# Minibinder design against a Bacteroidota methylated-DNA--[protein]-cysteine S-methyltransferase

Target sequence: MKLFYTDFETPLGKMIAIASETELKLLKFYDDKNIEKELQKLKLEKTEADLEIFKNLKIQIKEYFEGKRKSFDIKHNPFGSDFQIKTWKAIQKISYGSTSVYKELARKISSEKAARAVANACGQNKIVIIIPCHRVIGSNQKIGGYSAGVWRKAFLLNLENDN

Starting binder: EDEELEEEFKRIKKAVKELTKDDFSEDEQEELIELAKERVKRIWNWDPTDKKVKEKLLRQPDAMIKALVEEFVEEARQ

Folding the sequences together gives this model.
Amino acid sequence: MKLFYTDFETPLGKMIAIASETELKLLKFYDDKNIEKELQKLKLEKTEADLEIFKNLKIQIKEYFEGKRKSFDIKHNPFGSDFQIKTWKAIQKISYGSTSVYKELARKISSEKAARAVANACGQNKIVIIIPCHRVIGSNQKIGGYSAGVWRKAFLLNLENDN
Amino acid sequence: EDEELEEEFKRIKKAVKELTKDDFSEDEQEELIELAKERVKRIWNWDPTDKKVKEKLLRQPDAMIKALVEEFVEEARQ
């Protein structure tokens, strides 16, 4: 599979995206604690100018930060274990401006006892923002963790609550 | 800078002082304040299509400021 990359600026910092010509595989902040591992796992080629998926991605992310976009139209197929993929699919059902609790998400996937495994899968999210792991919180409205820093999670939750 | 940016800087200063009053010097506190200010300035300097979007992006809840400061404080304590 031939993979390409681009980067771009956001209010929350620089992001890197990796895709085939048709499907997004990675979208993360450059200072994410797992970014070097993720880049090592992927074969990368130089970013092609004018890749349509990257043009669409940059437009949609800009619209999201402007409060004008609540859902994304970007095809994605990240690599992951069966449990990770199941978790990420469940996370994608959480509506813009809403949240879900780790234990409740775990119950939908297998059982409430899997809440830690769900949290770990959230931390391994390959496509942040579009797969909205920032919308999964702890019991009693505790914000929980975020691999790119809890301050970004707080920002994203506030952005969605104000729009 | 603008009045709204200064309000965020005041929130940063308050958060740093509260989290570090017992174990950081005034010079160490000022360094943390400047690191956090630089992060907020990135939001301020981002160029949205609509100017009012920038103002909304800057108005962050106390929870976001606290989380940002805690991240820098934790790094400094390592």

All structures and binding effects here come from computation rather than measurement.

## The binder's first loop and helix 2

For the variant changing binder phenylalanine 24 to leucine, predicted binding strength grows. Neither side chain holds a steady contact with the target, so the effect is probably indirect. Elsewhere, binder Arg42 gains a salt bridge to target Glu9 and packs against Leu12, while binder Gln60 replaces Pro61 against target Asn158. Leu24 is kept.

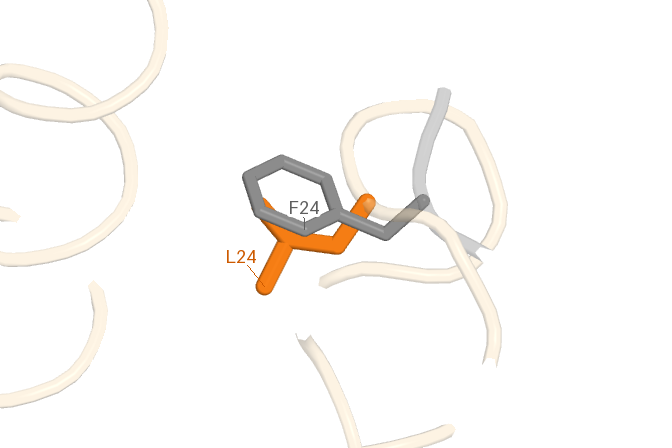
Phenylalanine 24 to leucine, old binder overlaid on the new pose, with the old side chain gray and the new one orange; target residues, blue in close-ups, are too distant to draw. These views use one predicted model apiece and draw its polar contacts as dashes; only those that persist from model to model count as bonds in the text.

Swapping glutamate 30 to lysine leaves predicted affinity about level. This helix 2 position makes no lasting target contact with either charge, which may explain the indifference. Glu30 stays.

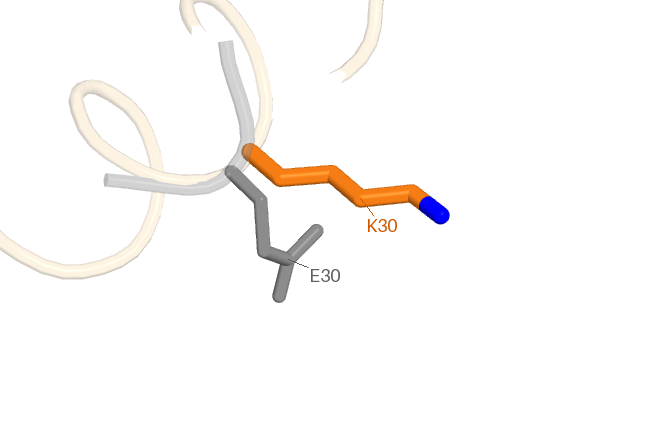
Glutamate 30 to lysine, with no target residue near enough to draw.

## Helix 3 and its flanking loops

With leucine 57 changed to isoleucine, the binder is expected to underperform the best design so far. Both residues lie against target Phe155, so the contacts do not explain the drop. Isoleucine branches next to the backbone, which may suit helix 3 less well. Leu57 stays.

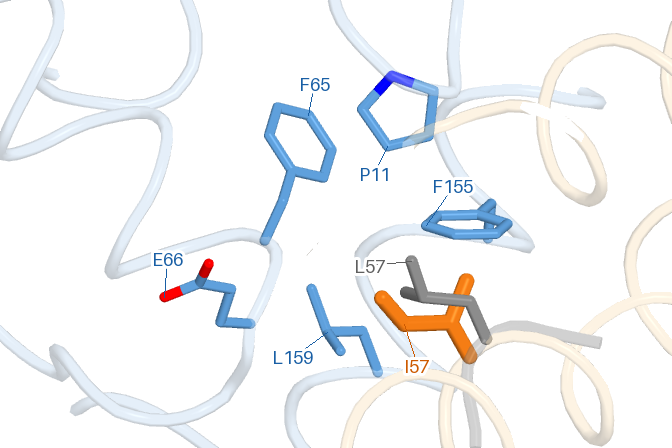
Leucine 57 to isoleucine, near target Pro11, Phe65 and Phe155.

For the glutamine 60 to alanine variant, modelled binding weakens. In the loop after helix 3, Gln60 rests on target Phe155 and Asn158 and hydrogen bonds to Asp162 and the Leu159 backbone. Alanine is too short to replace these contacts and has no polar group. The pose shifts, and binder Arg42 loses its salt bridge. Gln60 is retained.

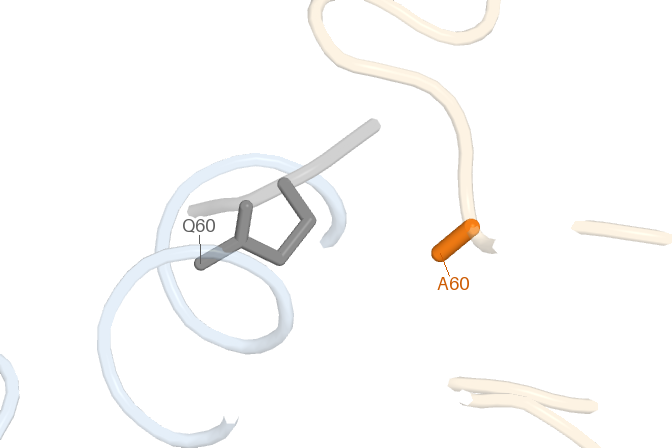
Glutamine 60 to alanine, old binder overlaid on the new pose, with no target residue in drawing range.

Swapping leucine 57 to histidine sends predicted affinity down. Histidine still meets target Phe155 and adds a hydrogen bond to the Phe65 backbone, but binder Gln60 loses its hydrogen bonds and Arg42 leaves target Leu12. Together with the isoleucine result, this suggests that leucine's shape matters as well as its nonpolar character. The swap is dropped.

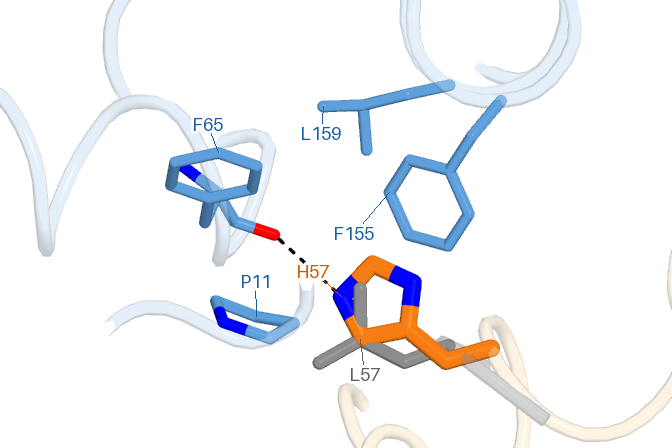
Leucine 57 to histidine, among target Pro11, Phe65, Phe155 and Leu159.

When aspartate 50 to alanine accompanies leucine 57 to histidine, the binder is expected to fall far behind the best design so far. No reliable pose emerges. Asp50 only grazes target Glu66 and Lys68, yet the pair fares worse than His57 alone. The aspartate may help shape the loop entering helix 3. Neither swap is kept.

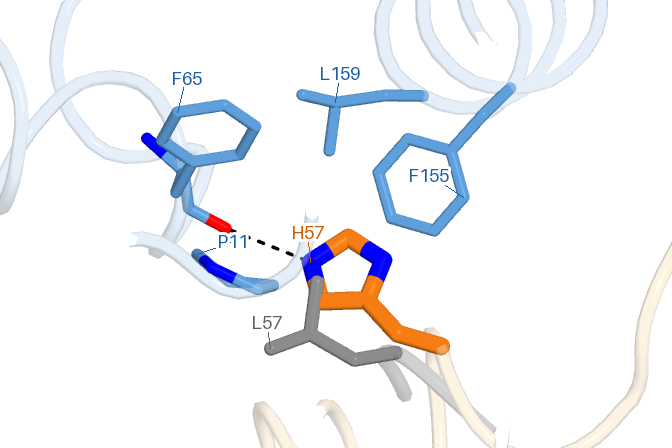
The leucine 57 to histidine swap of this pair, with target Pro11, Phe65, Phe155 and Leu159.

For the tryptophan 46 to serine variant, computed binding strength shrinks sharply. From the loop after helix 2, Trp46 spans target Thr10, Pro11, Lys62, Phe65 and Glu66. With serine, the binder cannot be placed with confidence, probably because a small polar group cannot cover the same surface. Trp46 stays.

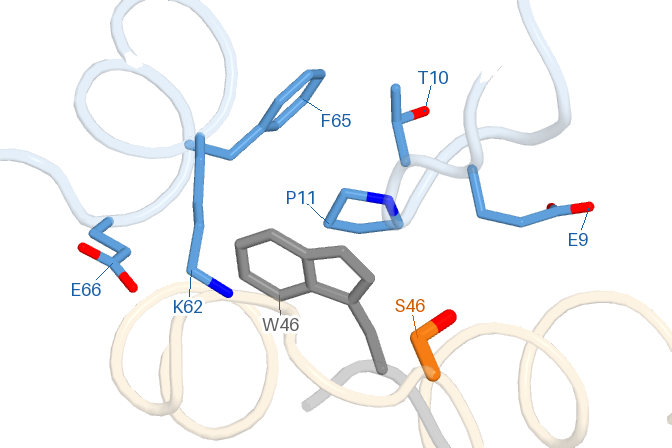
Tryptophan 46 to serine, overlaid on the earlier pose, with target Glu9 to Pro11, Lys62, Phe65 and Glu66.

## Helices 2 and 4 and the Trp46 loop

Changing leucine 68 to isoleucine lowers predicted affinity. Either residue reaches target Trp151 from helix 4, though binder Arg42 loses contact with target Leu12. The contacts say little about the cause, but branching near the backbone may fit poorly here. Leu68 remains.

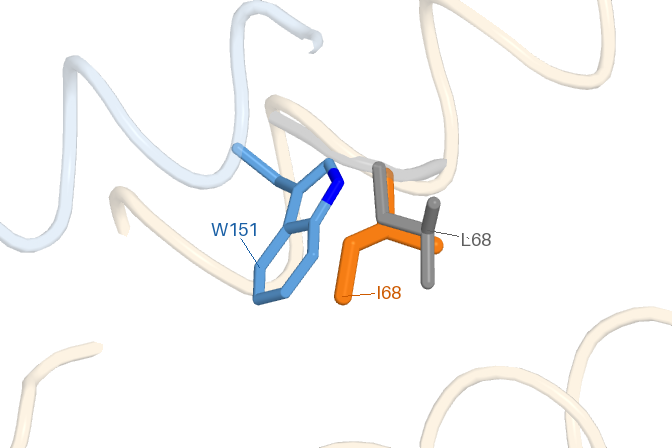
Leucine 68 to isoleucine, beside target Trp151.

With arginine 39 to leucine and leucine 68 to valine together, the binder is expected to trail the best design so far. Both positions still touch target Trp151, and binder Leu35 joins them. However, binder Arg42 loses target Glu9 and Leu12, and binder Met64 loses Phe155. Added nonpolar contact on Trp151 apparently does not compensate. Neither swap can be blamed alone, and both are dropped.

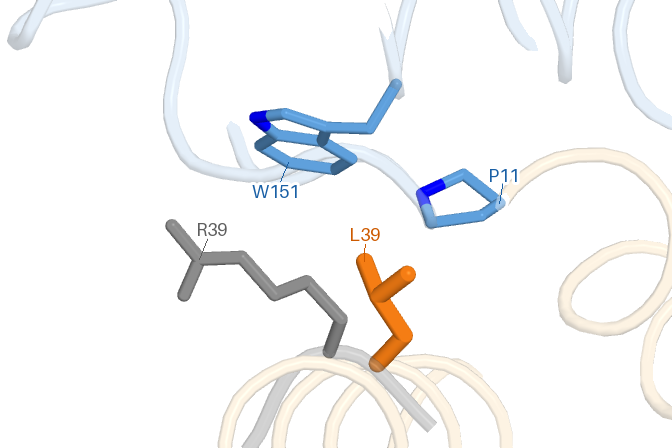
The arginine 39 to leucine swap, with target Pro11 and Trp151.

For the methionine 64 to valine variant, predicted binding strengthens. Met64, in helix 4, lies against target Trp151 and Phe155; valine keeps both and adds Ala154. A compact side chain may let the helices sit together more snugly. Binder Trp46 also gains a hydrogen bond to the target's Glu9 backbone and Pro61 regains target Asn158, although some packing is lost elsewhere. Val64 is carried forward.

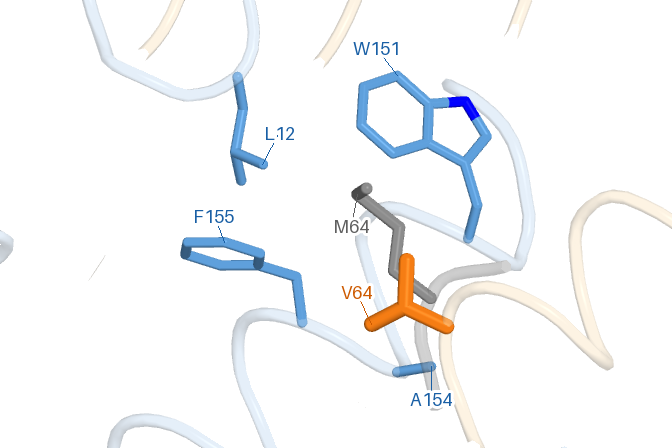
Methionine 64 to valine, with target Leu12, Trp151, Ala154 and Phe155.

Swapping tryptophan 46 to tyrosine makes predicted affinity fall steeply. Trp46 covers target Thr10, Pro11, Lys62 and Phe65 and bonds to the Glu9 backbone, whereas tyrosine yields no dependable pose. Being aromatic seems insufficient without tryptophan's broad double ring. Trp46 is retained.

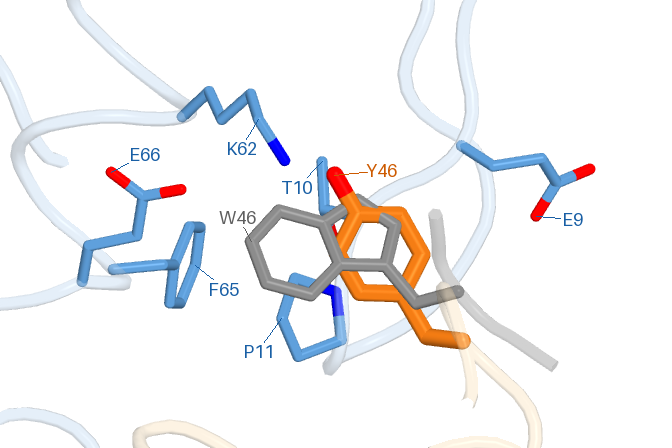
Tryptophan 46 to tyrosine, with target Glu9 to Pro11, Lys62, Phe65 and Glu66.

With arginine 39 changed to tyrosine, the binder is expected to do far worse than the best design so far. Arg39 reaches from helix 2 to target Trp151, and with tyrosine the pose becomes uncertain. Arginine's long, flexible, positively charged side chain may suit that aromatic ring better than either tyrosine or the leucine tried earlier. Arg39 stays.

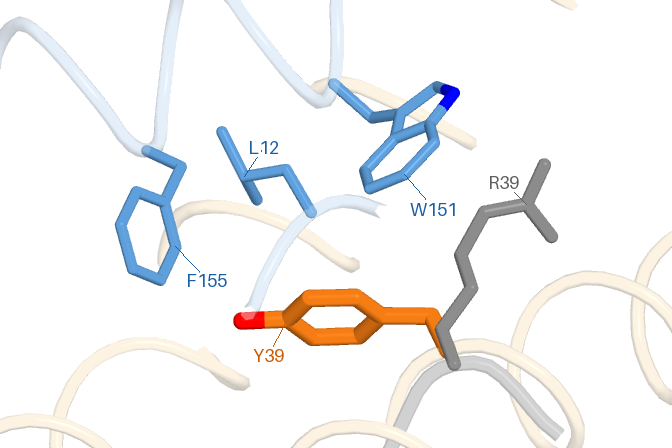
Arginine 39 to tyrosine, near target Leu12, Trp151 and Phe155.

For the variant combining arginine 42 to asparagine with leucine 68 to methionine, modelled binding strength grows. Arg42 sits against target Gly13, while the shorter asparagine only brushes Pro11 and Gly13. Met68 keeps the contact with target Trp151, perhaps adapting to the ring better than isoleucine or valine. Binder Pro48 gains target Glu66, and Leu57 leaves Phe155. The credit cannot be divided, and both swaps are kept.

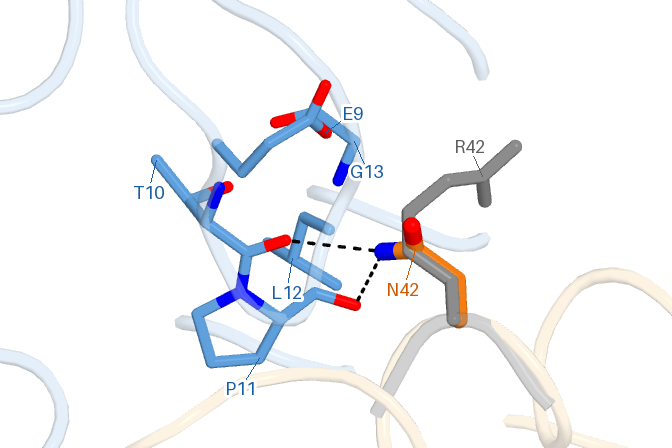
The arginine 42 to asparagine swap, beside target Glu9 through Gly13.

## The loop and helix facing target Glu66

On this updated binder, tryptophan 46 to tyrosine cuts predicted affinity sharply. Tyrosine holds target Thr10 and Pro11 but gives up Lys62, Phe65 and Glu66. Binder Pro48 also leaves Glu66, though Leu57 regains target Phe155. The smaller ring appears to cover only one side of the site. Trp46 stays.

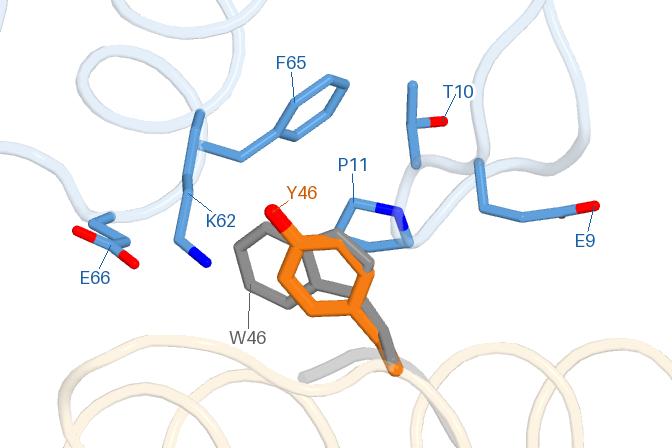
Tryptophan 46 to tyrosine in the updated binder, with target Glu9 to Pro11, Lys62, Phe65 and Glu66.

With valine 53 changed to leucine, the binder is expected to lag far behind the best design so far. Both residues meet target Glu66, but binder Leu57 loses its contact with target Pro11. The longer side chain may nudge helix 3 outward, although the contacts barely account for so large a drop. Val53 remains.

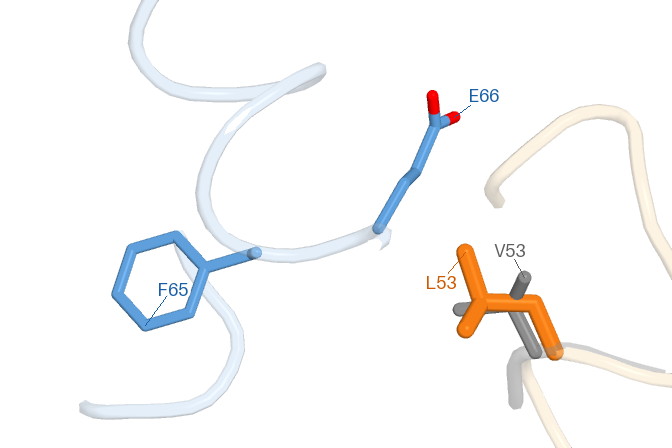
Valine 53 to leucine, beside target Phe65 and Glu66.

For the lysine 52 to phenylalanine variant, computed binding weakens greatly. Lys52, in helix 3, has no steady partner, whereas phenylalanine presses against target Phe65, Glu66, Gly67 and Leu159. Binder Ile43 and Leu57 also gain target Phe155, but binder Thr49 loses its hydrogen bonds to Glu66. The extra packing seems a poor trade for those bonds, and Lys52 stays.

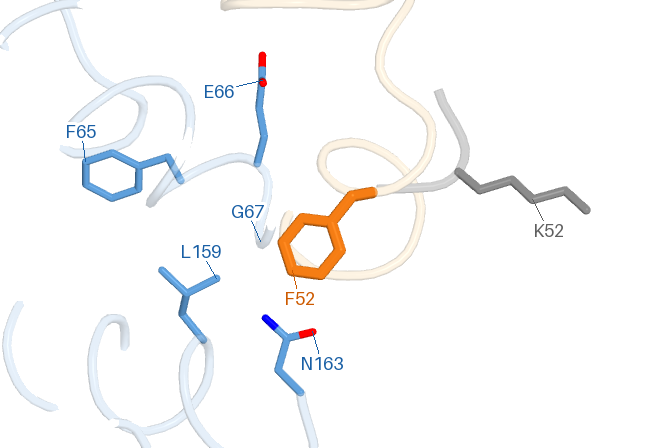
Lysine 52 to phenylalanine, old binder overlaid on the new pose, with target Phe65 to Gly67, Leu159 and Asn163.

## What this target wants from a binder

The best design overall carries Leu24, Asn42, Val64 and Met68. It has a confidently modelled interface and is predicted to bind far better than the starting binder.

Final binder: EDEELEEEFKRIKKAVKELTKDDLSEDEQEELIELAKERVKNIWNWDPTDKKVKEKLLRQPDAVIKAMVEEFVEEARQ

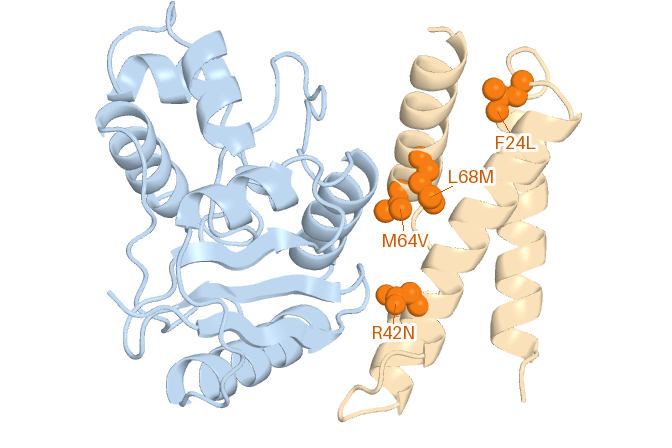
The final complex, with the target pale blue, the binder pale orange and side chains changed from the start as orange spheres.

The predictions favor tryptophan at binder position 46, bridging target Thr10 and Pro11 to Lys62, Phe65 and Glu66. Nearby, they favor Thr49 hydrogen bonding to Glu66, with Pro48 and a compact Val53 packed alongside. Binder Ile43 and Leu57 cover target Pro11.

Around target Trp151, they favor long, flexible side chains at binder positions 39 and 68, with Met68 supported only in combination with Asn42. Small nonpolar residues complete this patch: Val64 on target Ala154 and Phe155, and Ala67 on Val150 and Trp151. At the edge, binder Glu71 hydrogen bonds to the target's Val150 backbone.

The predictions disfavor smaller residues at binder position 46, added bulk at 52 or 53, tyrosine at 39, isoleucine at 57 or 68, and histidine at 57. Trimming Gln60 and, alongside His57, Asp50 also fares poorly. New contacts are best judged by what they displace, especially around target Glu66.